# Substitutions in a minibinder against TonB

The starting design is a helical minibinder of 84 residues with no reliably predicted placement on its target, the energy transducer TonB from Veillonella.

Target sequence: MMKKTILACITAFIIGIGTSHAAYEPPVAVYTPDIDYDVVEYYEGNVSGINVRFDIDEDGDVDNVEPLGSTGDGAVDAQIVDTVSTWQYEPARDSYGNPVETSKTVYIDLGT

Starting binder: SEAERAIAARERVAERLVERMRGHPLDPARLAYLVAKITENLRAGRGDDKAFRYVNKFRIVARRFGIDDEELIRRLRDVLRGFQ

Predicted starting complex, target first:
Amino acid sequence: MMKKTILACITAFIIGIGTSHAAYEPPVAVYTPDIDYDVVEYYEGNVSGINVRFDIDEDGDVDNVEPLGSTGDGAVDAQIVDTVSTWQYEPARDSYGNPVETSKTVYIDLGT
Amino acid sequence: SEAERAIAARERVAERLVERMRGHPLDPARLAYLVAKITENLRAGRGDDKAFRYVNKFRIVARRFGIDDEELIRRLRDVLRGFQ
Repeated sequence: MMKKTILACITAFIIGIGTSHAAYEPPVAVYTPDIDYDVVEYYEGNVSGINVRFDIDEDGDVDNVEPLGSTGDGAVDAQIVDTVSTWQYEPARDSYGNPVETSKTVYIDLGT
Repeated sequence: SEAERAIAARERVAERLVERMRGHPLDPARLAYLVAKITENLRAGRGDDKAFRYVNKFRIVARRFGIDDEELIRRLRDVLRGFQ
């Protein structure tokens, strides 16, 4: 029951987003939790944030997470990479509606 | 010493992260999706590549909420049983 319900929800969600379009569609965030605010609250460094680059595959799943800097705290850096690696998008689509792989860069704000 | 204080400070941050993660409920839809991707890639013969990457994502999602490795294996097995 739960497995069928979850599969149906994922399928319905993708179908509802993927209605036909005539132009390229960029990826759309589906599951992109923020870094834990407790990490941000107790971060003692002075870096305001870092950019993170990653690939979004044709299934909308994130791979090849590459931080484009360091917060100066290895535990915070690792938490950022782990968080982004769990992200999921509706994949980018070409002008024919086919899902395609793309890369995206996002800024992770630490609020310093 | 200064080195000991720096280590203790990082350990304190790590302990708070684990504590906060344990307070959050699991997202059953996300975990079930990851199990489906693991199963799909295992059946396609990609067990030591793509399936492994999805297992790591599953671990990270579950551990964010305080699940240890034994409970992670148990929950994965339970979801797989329900998949059949």

All structures and binding effects described here come from computational prediction, not laboratory measurement. Every substitution is in the binder.

## Variant 1: Ala36Met, Lys50Glu, Phe83Arg

These positions in helices 2, 3 and 4 have no dependable contacts. What does changing them do?

Prediction: The variant is expected to bind more weakly than the start, and its placement remains uncertain.

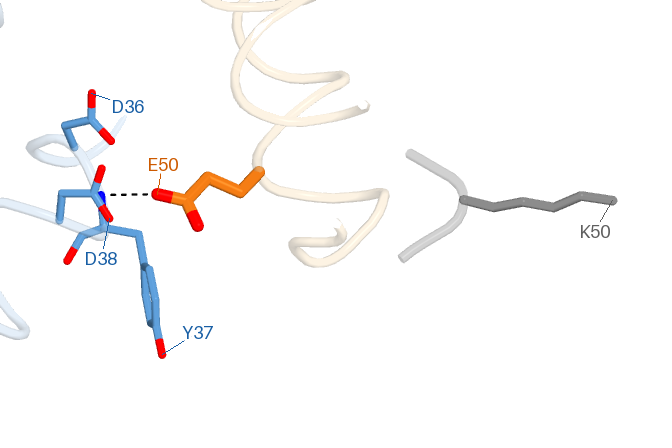
Lys50Glu, with the old binder overlaid on the new pose, shows the old side chain in gray, the new in orange and target Asp36, Tyr37 and Asp38 in blue. Throughout, dashed lines are the polar contacts of just the one model drawn; some don't hold up in repeat predictions, and the text doesn't count them.

## Variant 2: Asp27Met, Tyr54Phe, Phe83Val

What about this set in the same helices, again without established partners?

Prediction: Modelled binding is essentially unchanged, with no clear docking site. The start remains the running best.

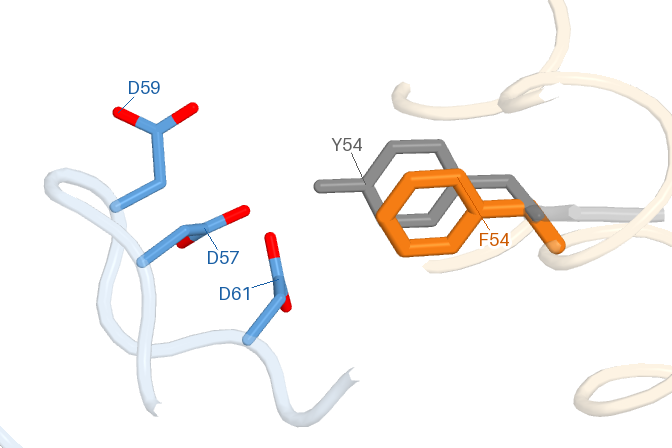
Tyr54Phe with target Asp57, Asp59 and Asp61.

## Variant 3: Pro28Arg

Pro28, early in helix 2, has no assignable contacts. How does arginine compare?

Prediction: The binder is predicted to bind more tightly and becomes the running best. Helices 2 and 3 now dock, although Arg28 makes no lasting contact. Removing proline may help shape helix 2.

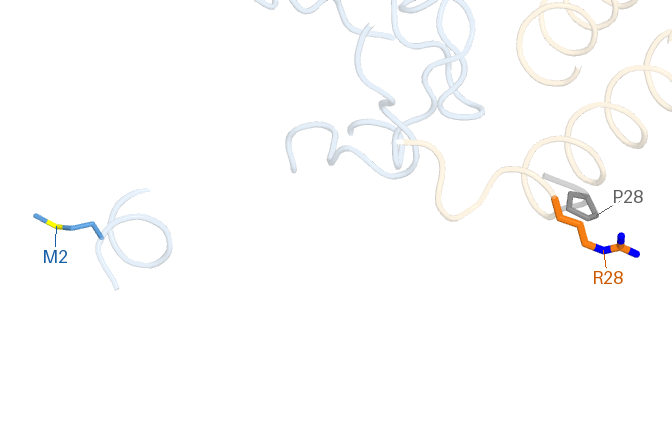
Pro28Arg with target Met2.

## Variant 4: Arg30Tyr

Arg30 in helix 2 lies against target Tyr31 and Gln88, forms a salt bridge with Asp61, and hydrogen-bonds to Gln88 and the backbone of Thr86 and Trp87. What happens with tyrosine?

Prediction: The substitution is predicted to be harmful here. Docking becomes uncertain, perhaps because this design depends on arginine's polar network.

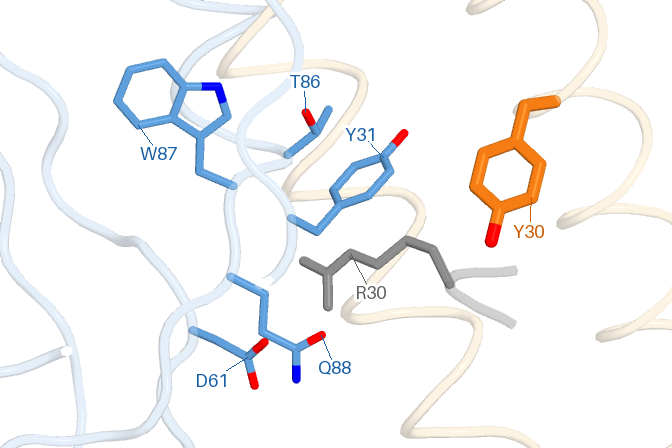
Arg30Tyr, overlaid on the earlier pose, with target Tyr31, Asp61, Thr86 and Gln88.

## Variant 5: Tyr33Phe, Val61Arg

Tyr33 in helix 2 hydrogen-bonds to target Asp61 and touches Gln88, while Val61 in helix 3 meets target Thr86. What if both change?

Prediction: Much weaker binding is expected, with no settled placement. The missing hydroxyl or the bulky arginine could be responsible.

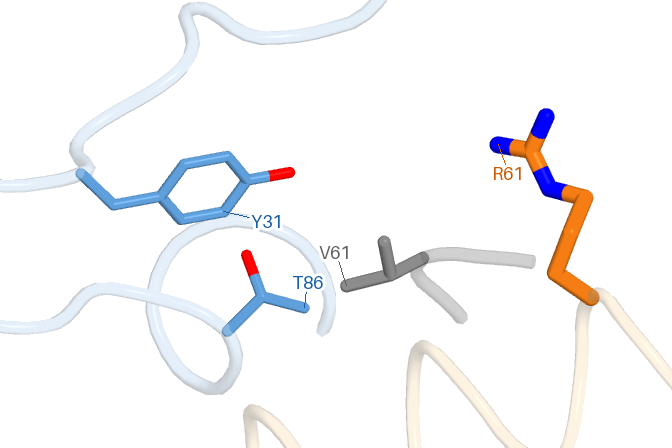
Val61Arg, overlaid on the earlier pose, with target Tyr31 and Thr86.

## Variant 6: Arg30Met, Tyr54Ile, Val61Gln

Tyr54 in helix 3 hydrogen-bonds to target Asp61. What follows from replacing it along with binder Arg30 and Val61?

Prediction: The set is predicted to be very harmful. The binder loses its defined position, plausibly because target Asp61 loses partners.

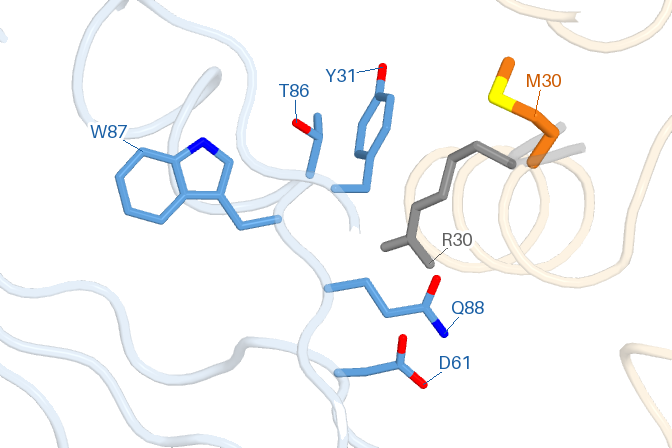
Arg30Met, overlaid on the earlier pose, with target Tyr31, Asp61 and Gln88.

## Variant 7: Gly23Asn, Asp27Ile, Lys57Phe

Loop residue Gly23 has no regular partner. Asp27 in helix 2 hydrogen-bonds to target Tyr31, and Lys57 in helix 3 to the target backbone at Val62 and Ser85. How do their replacements fare?

Prediction: Computed binding weakens sharply, and docking is unresolved. Hydrophobic side chains cannot supply those hydrogen bonds, a likely cause.

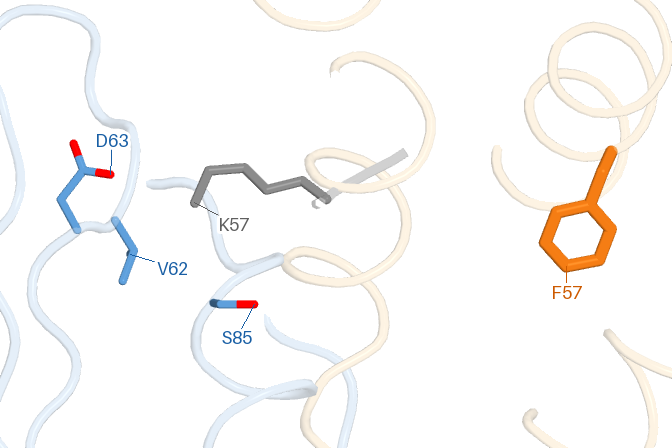
Lys57Phe, overlaid on the earlier pose, with target Val62, Asp63 and Ser85.

## Variant 8: Leu26Met, Arg30Leu, Ile60Lys

Leu26 in helix 2 rests on target Tyr31, and Ile60 in helix 3 on target Asp82 and Thr86. What if they change together with Arg30?

Prediction: This variant is predicted to bind far more weakly. No convincing complex forms, possibly reflecting disturbed packing and the loss of Arg30's bonds.

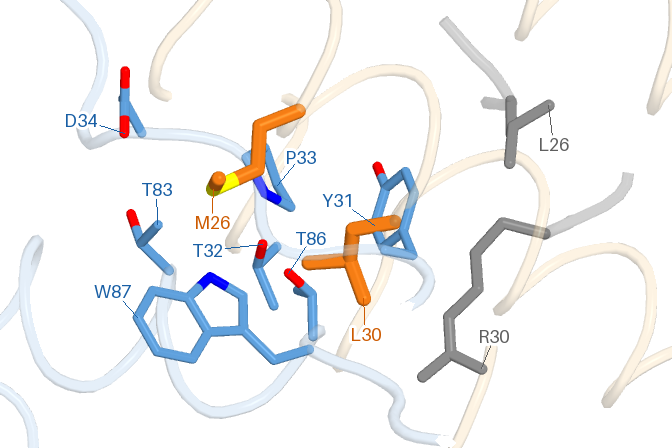
Arg30Leu and Leu26Met, overlaid on the earlier pose, with target Tyr31, Pro33, Thr86 and Trp87.

## Variant 9: Ile7Val, Phe52Leu

Neither Ile7 in helix 1 nor Phe52 in helix 3 consistently touches TonB. Does shrinking them matter?

Prediction: The pair is predicted to be helpful and joins the running best. Binder Arg63 gains a salt bridge to target Asp82, while binder Lys50 loses its bridge to Asp57. Neither new residue engages TonB, suggesting an indirect effect.

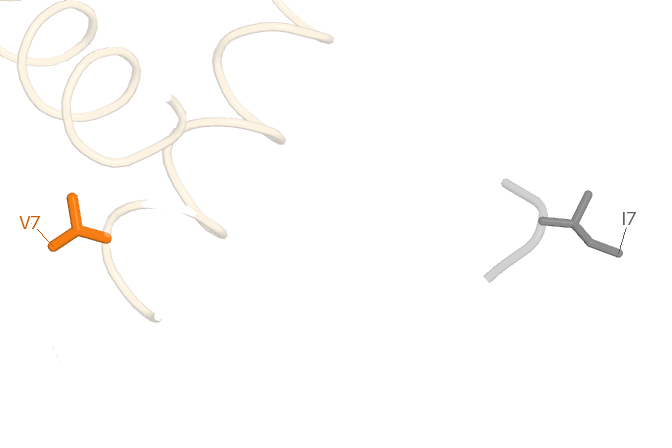
Ile7Val, with the old binder overlaid on the new pose and no target residue nearby.

## Variant 10: Tyr33Lys, Lys57His, Arg64Met

Tyr33 contacts target Asp61 and Gln88, and Lys57 now pairs with target Asp63 besides bonding to the backbone. Arg64 in helix 3 grazes the target around Pro33. What does replacing them do?

Prediction: Binding is expected to be much weaker, with no dependable placement. Histidine may be too short to maintain lysine's bonds, though its effect is not isolated.

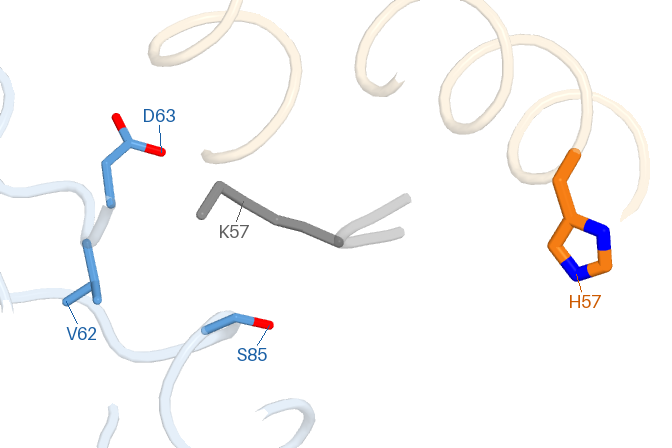
Lys57His, overlaid on the earlier pose, with target Val62, Asp63 and Ser85.

## Variant 11: Asp27Phe, Arg63Tyr

Asp27 hydrogen-bonds to target Tyr31, and Arg63 in helix 3 pairs with target Asp82. How do aromatic rings compare?

Prediction: They are predicted to be harmful. Neither holds a contact, and binder Arg30 loses its bond to target Trp87. These losses apparently outweigh binder Lys50's restored bridge to Asp57.

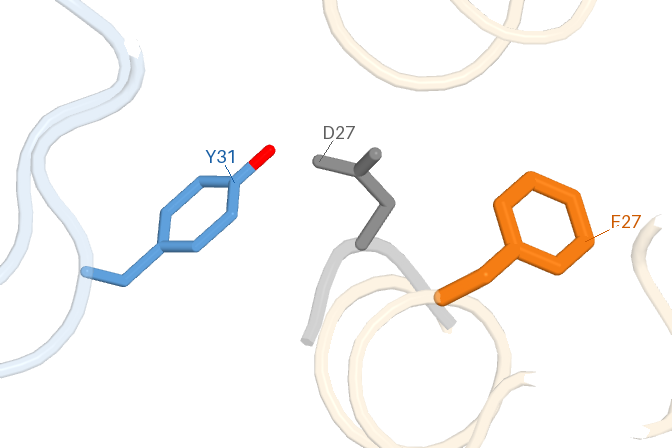
Asp27Phe with target Tyr31.

## Variant 12: Leu26Glu, Arg30Tyr, Glu70Asp

Leu26 touches target Tyr31, Arg30 holds its polar network, and Glu70 in helix 4 lacks a target partner. What does this combination do?

Prediction: Tighter binding is predicted, making this the running best. Tyr30 nestles against target Tyr31, Thr86 and Gln88 and hydrogen-bonds to Thr86's backbone. Glu26 only brushes target Tyr31, and binder Lys50 regains Asp57. Given variant 4, Tyr30's value seems to depend on the surrounding sequence.

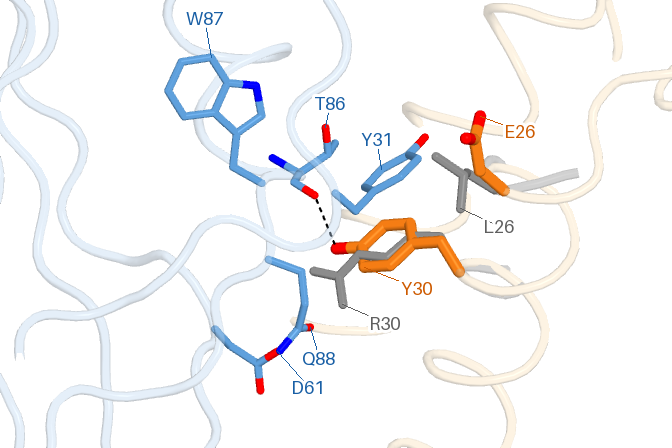
Arg30Tyr and Leu26Glu with target Tyr31, Asp61, Thr86 and Gln88.

## Variant 13: Asp27Tyr, Tyr33Arg, Lys57Asn

Asp27 hydrogen-bonds to target Tyr31, Tyr33 to target Asp61 and Gln88, and Lys57 to the target backbone. How do other polar residues fare?

Prediction: Modelled binding is far weaker, and the docking is in doubt. Reach and geometry probably matter as well as polarity.

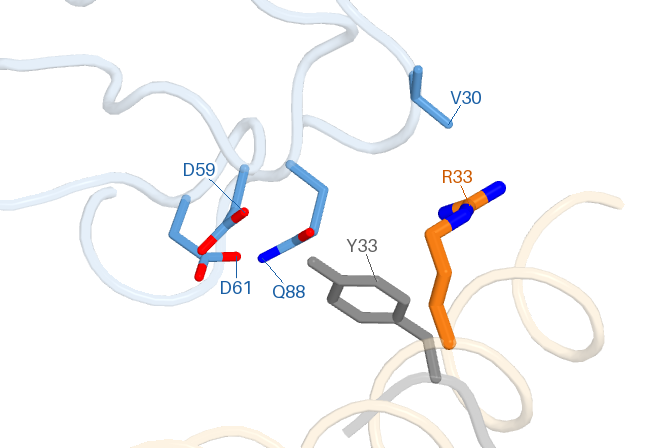
Tyr33Arg with target Val30, Asp59, Asp61 and Gln88.

## Variant 14: Tyr33Phe, Lys37Asn, Ile60Leu

Tyr33 bonds to target Asp61 and Gln88, Lys37 in helix 2 pairs with target Asp59, and Ile60 meets target Asp82 and Thr86. What follows from these substitutions?

Prediction: Together they are predicted to be very harmful, leaving no clear placement. As in variant 5, losing Tyr33's hydroxyl is one candidate cause.

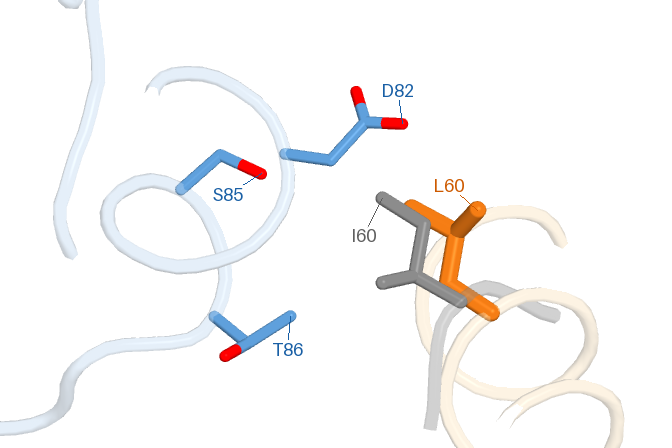
Ile60Leu, overlaid on the earlier pose, with target Asp82, Ser85 and Thr86.

## Variant 15: Ala6Val

Ala6 in helix 1 has no persistent target contact. Does a larger side chain matter?

Prediction: This variant is predicted to bind much more tightly and becomes the running best. Val6 stays off the interface, perhaps adjusting helix packing. Binder Glu26 settles against target Tyr31, Lys50 gains a bridge to target Asp61, and Arg64 hydrogen-bonds to target Thr86. The bridges from binder Lys37 and Arg63 disappear.

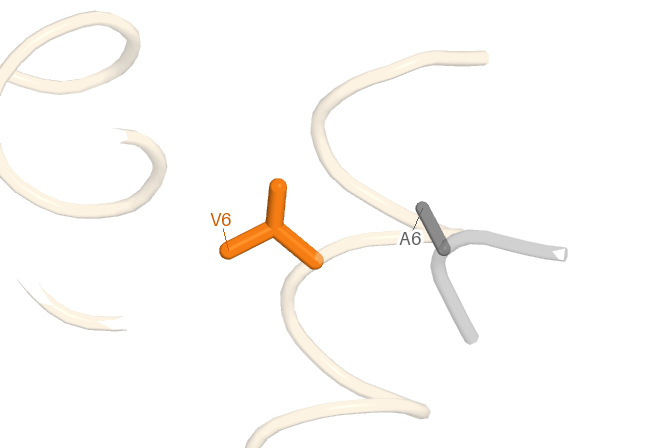
Ala6Val, with the old binder overlaid on the new pose and no target residue nearby.

## Variant 16: Glu26Leu

Glu26 now lies against target Tyr31. What happens if leucine returns?

Prediction: The reversal is predicted to be very harmful, and docking becomes unreliable. Leucine was tolerated alongside Arg30, so glutamate may matter specifically alongside Tyr30, which also fits variant 4.

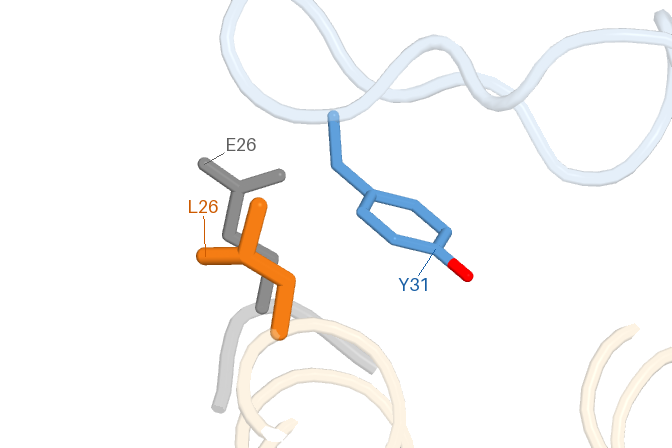
Glu26Leu with target Tyr31.

## Variant 17: Ala29Tyr, Lys50Arg, Arg53Tyr

Ala29 in helix 2 has no regular partner. In helix 3, Lys50 bridges to target Asp57, Asp59 and Asp61, and Arg53 to target Asp63. How does this set fare?

Prediction: Expected binding drops steeply, with no defined placement. Removing a positive charge beside this acidic patch may contribute, as may added bulk at position 29.

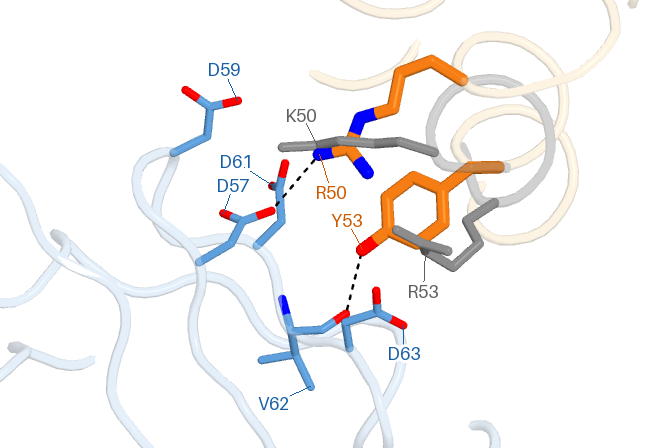
Lys50Arg and Arg53Tyr with target Asp57, Asp59, Asp61 and Asp63.

## Variant 18: Tyr30Asn

Tyr30 spans target Tyr31, Thr86 and Gln88. How does a small amide compare?

Prediction: The binder is predicted to bind much more weakly. Asn30 reaches only target Tyr31, and binder Glu26, Lys50 and Arg53 lose contacts, though Lys37, Arg63 and Arg64 gain some. Asparagine is probably too small to cover the patch.

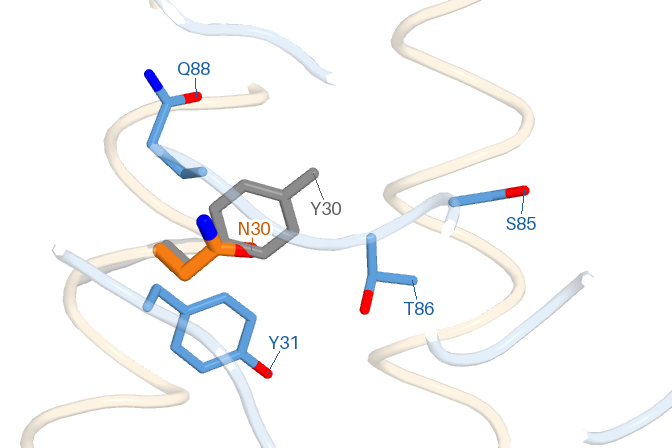
Tyr30Asn with target Tyr31, Ser85, Thr86 and Gln88.

## Variant 19: Ala29Ile

Ala29 makes no lasting contact with TonB. What does isoleucine do here?

Prediction: Much weaker binding is computed. Ile29 finds no steady partner, but the binder shifts. Glu26 leaves target Tyr31 and Lys50 leaves target Asp61, while Lys37 regains target Asp59. The extra bulk may disturb how helix 2 sits.

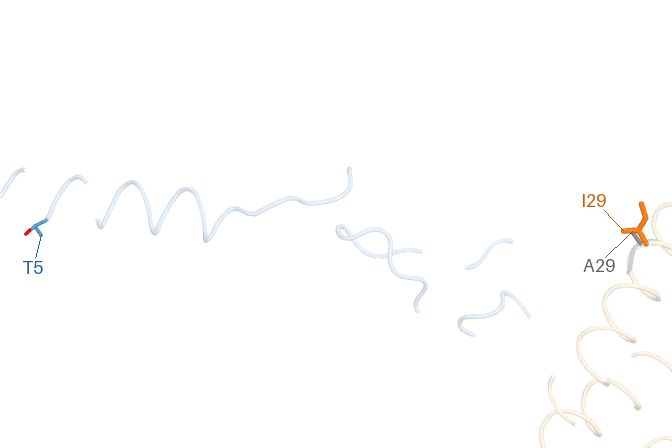
Ala29Ile with target Thr5.

## What the predictions favor

The best design overall is variant 15, predicted to bind far more tightly than the start, with a confidently modelled interface. It carries Ala6Val, Ile7Val, Leu26Glu, Pro28Arg, Arg30Tyr, Phe52Leu and Glu70Asp.

Final binder: SEAERVVAARERVAERLVERMRGHPEDRAYLAYLVAKITENLRAGRGDDKALRYVNKFRIVARRFGIDDDELIRRLRDVLRGFQ

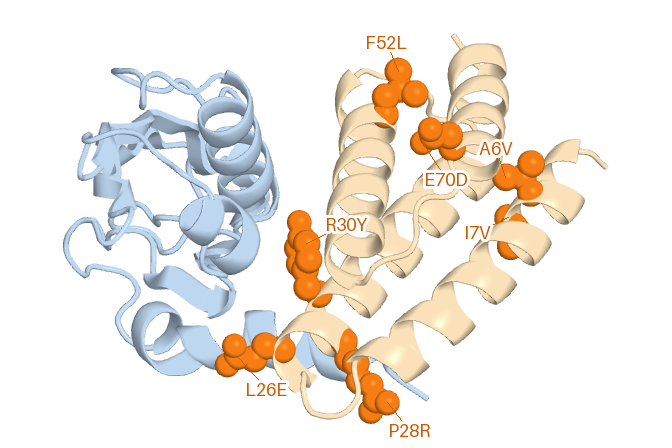
The final complex shows the target in pale blue, the binder in pale orange and side chains that differ from the start as orange spheres.

The predictions favor positive charges and hydroxyls facing the target's acidic stretch from Asp57 to Asp63. Binder Lys50 and Arg53 supply salt bridges, while Tyr33 and Tyr54 hydrogen-bond to target Asp61. Binder Lys57 provides a long donor that reaches the target backbone. These positions changed only in combinations, so their individual importance is inferred.

Around target Tyr31, Thr86 and Gln88, the favored binder has tyrosine at position 30 together with glutamate at 26. Hydrogen bonds from Asp27 and Arg64 and hydrophobic packing from Ile60 complete this patch. Away from the interface, valine is favored over alanine at 6, and arginine over proline at 28.

The predictions argue against asparagine at 30, leucine at 26 alongside Tyr30, bulk at 29, and combinations that remove the hydrogen-bonding groups at 27, 33 or 57.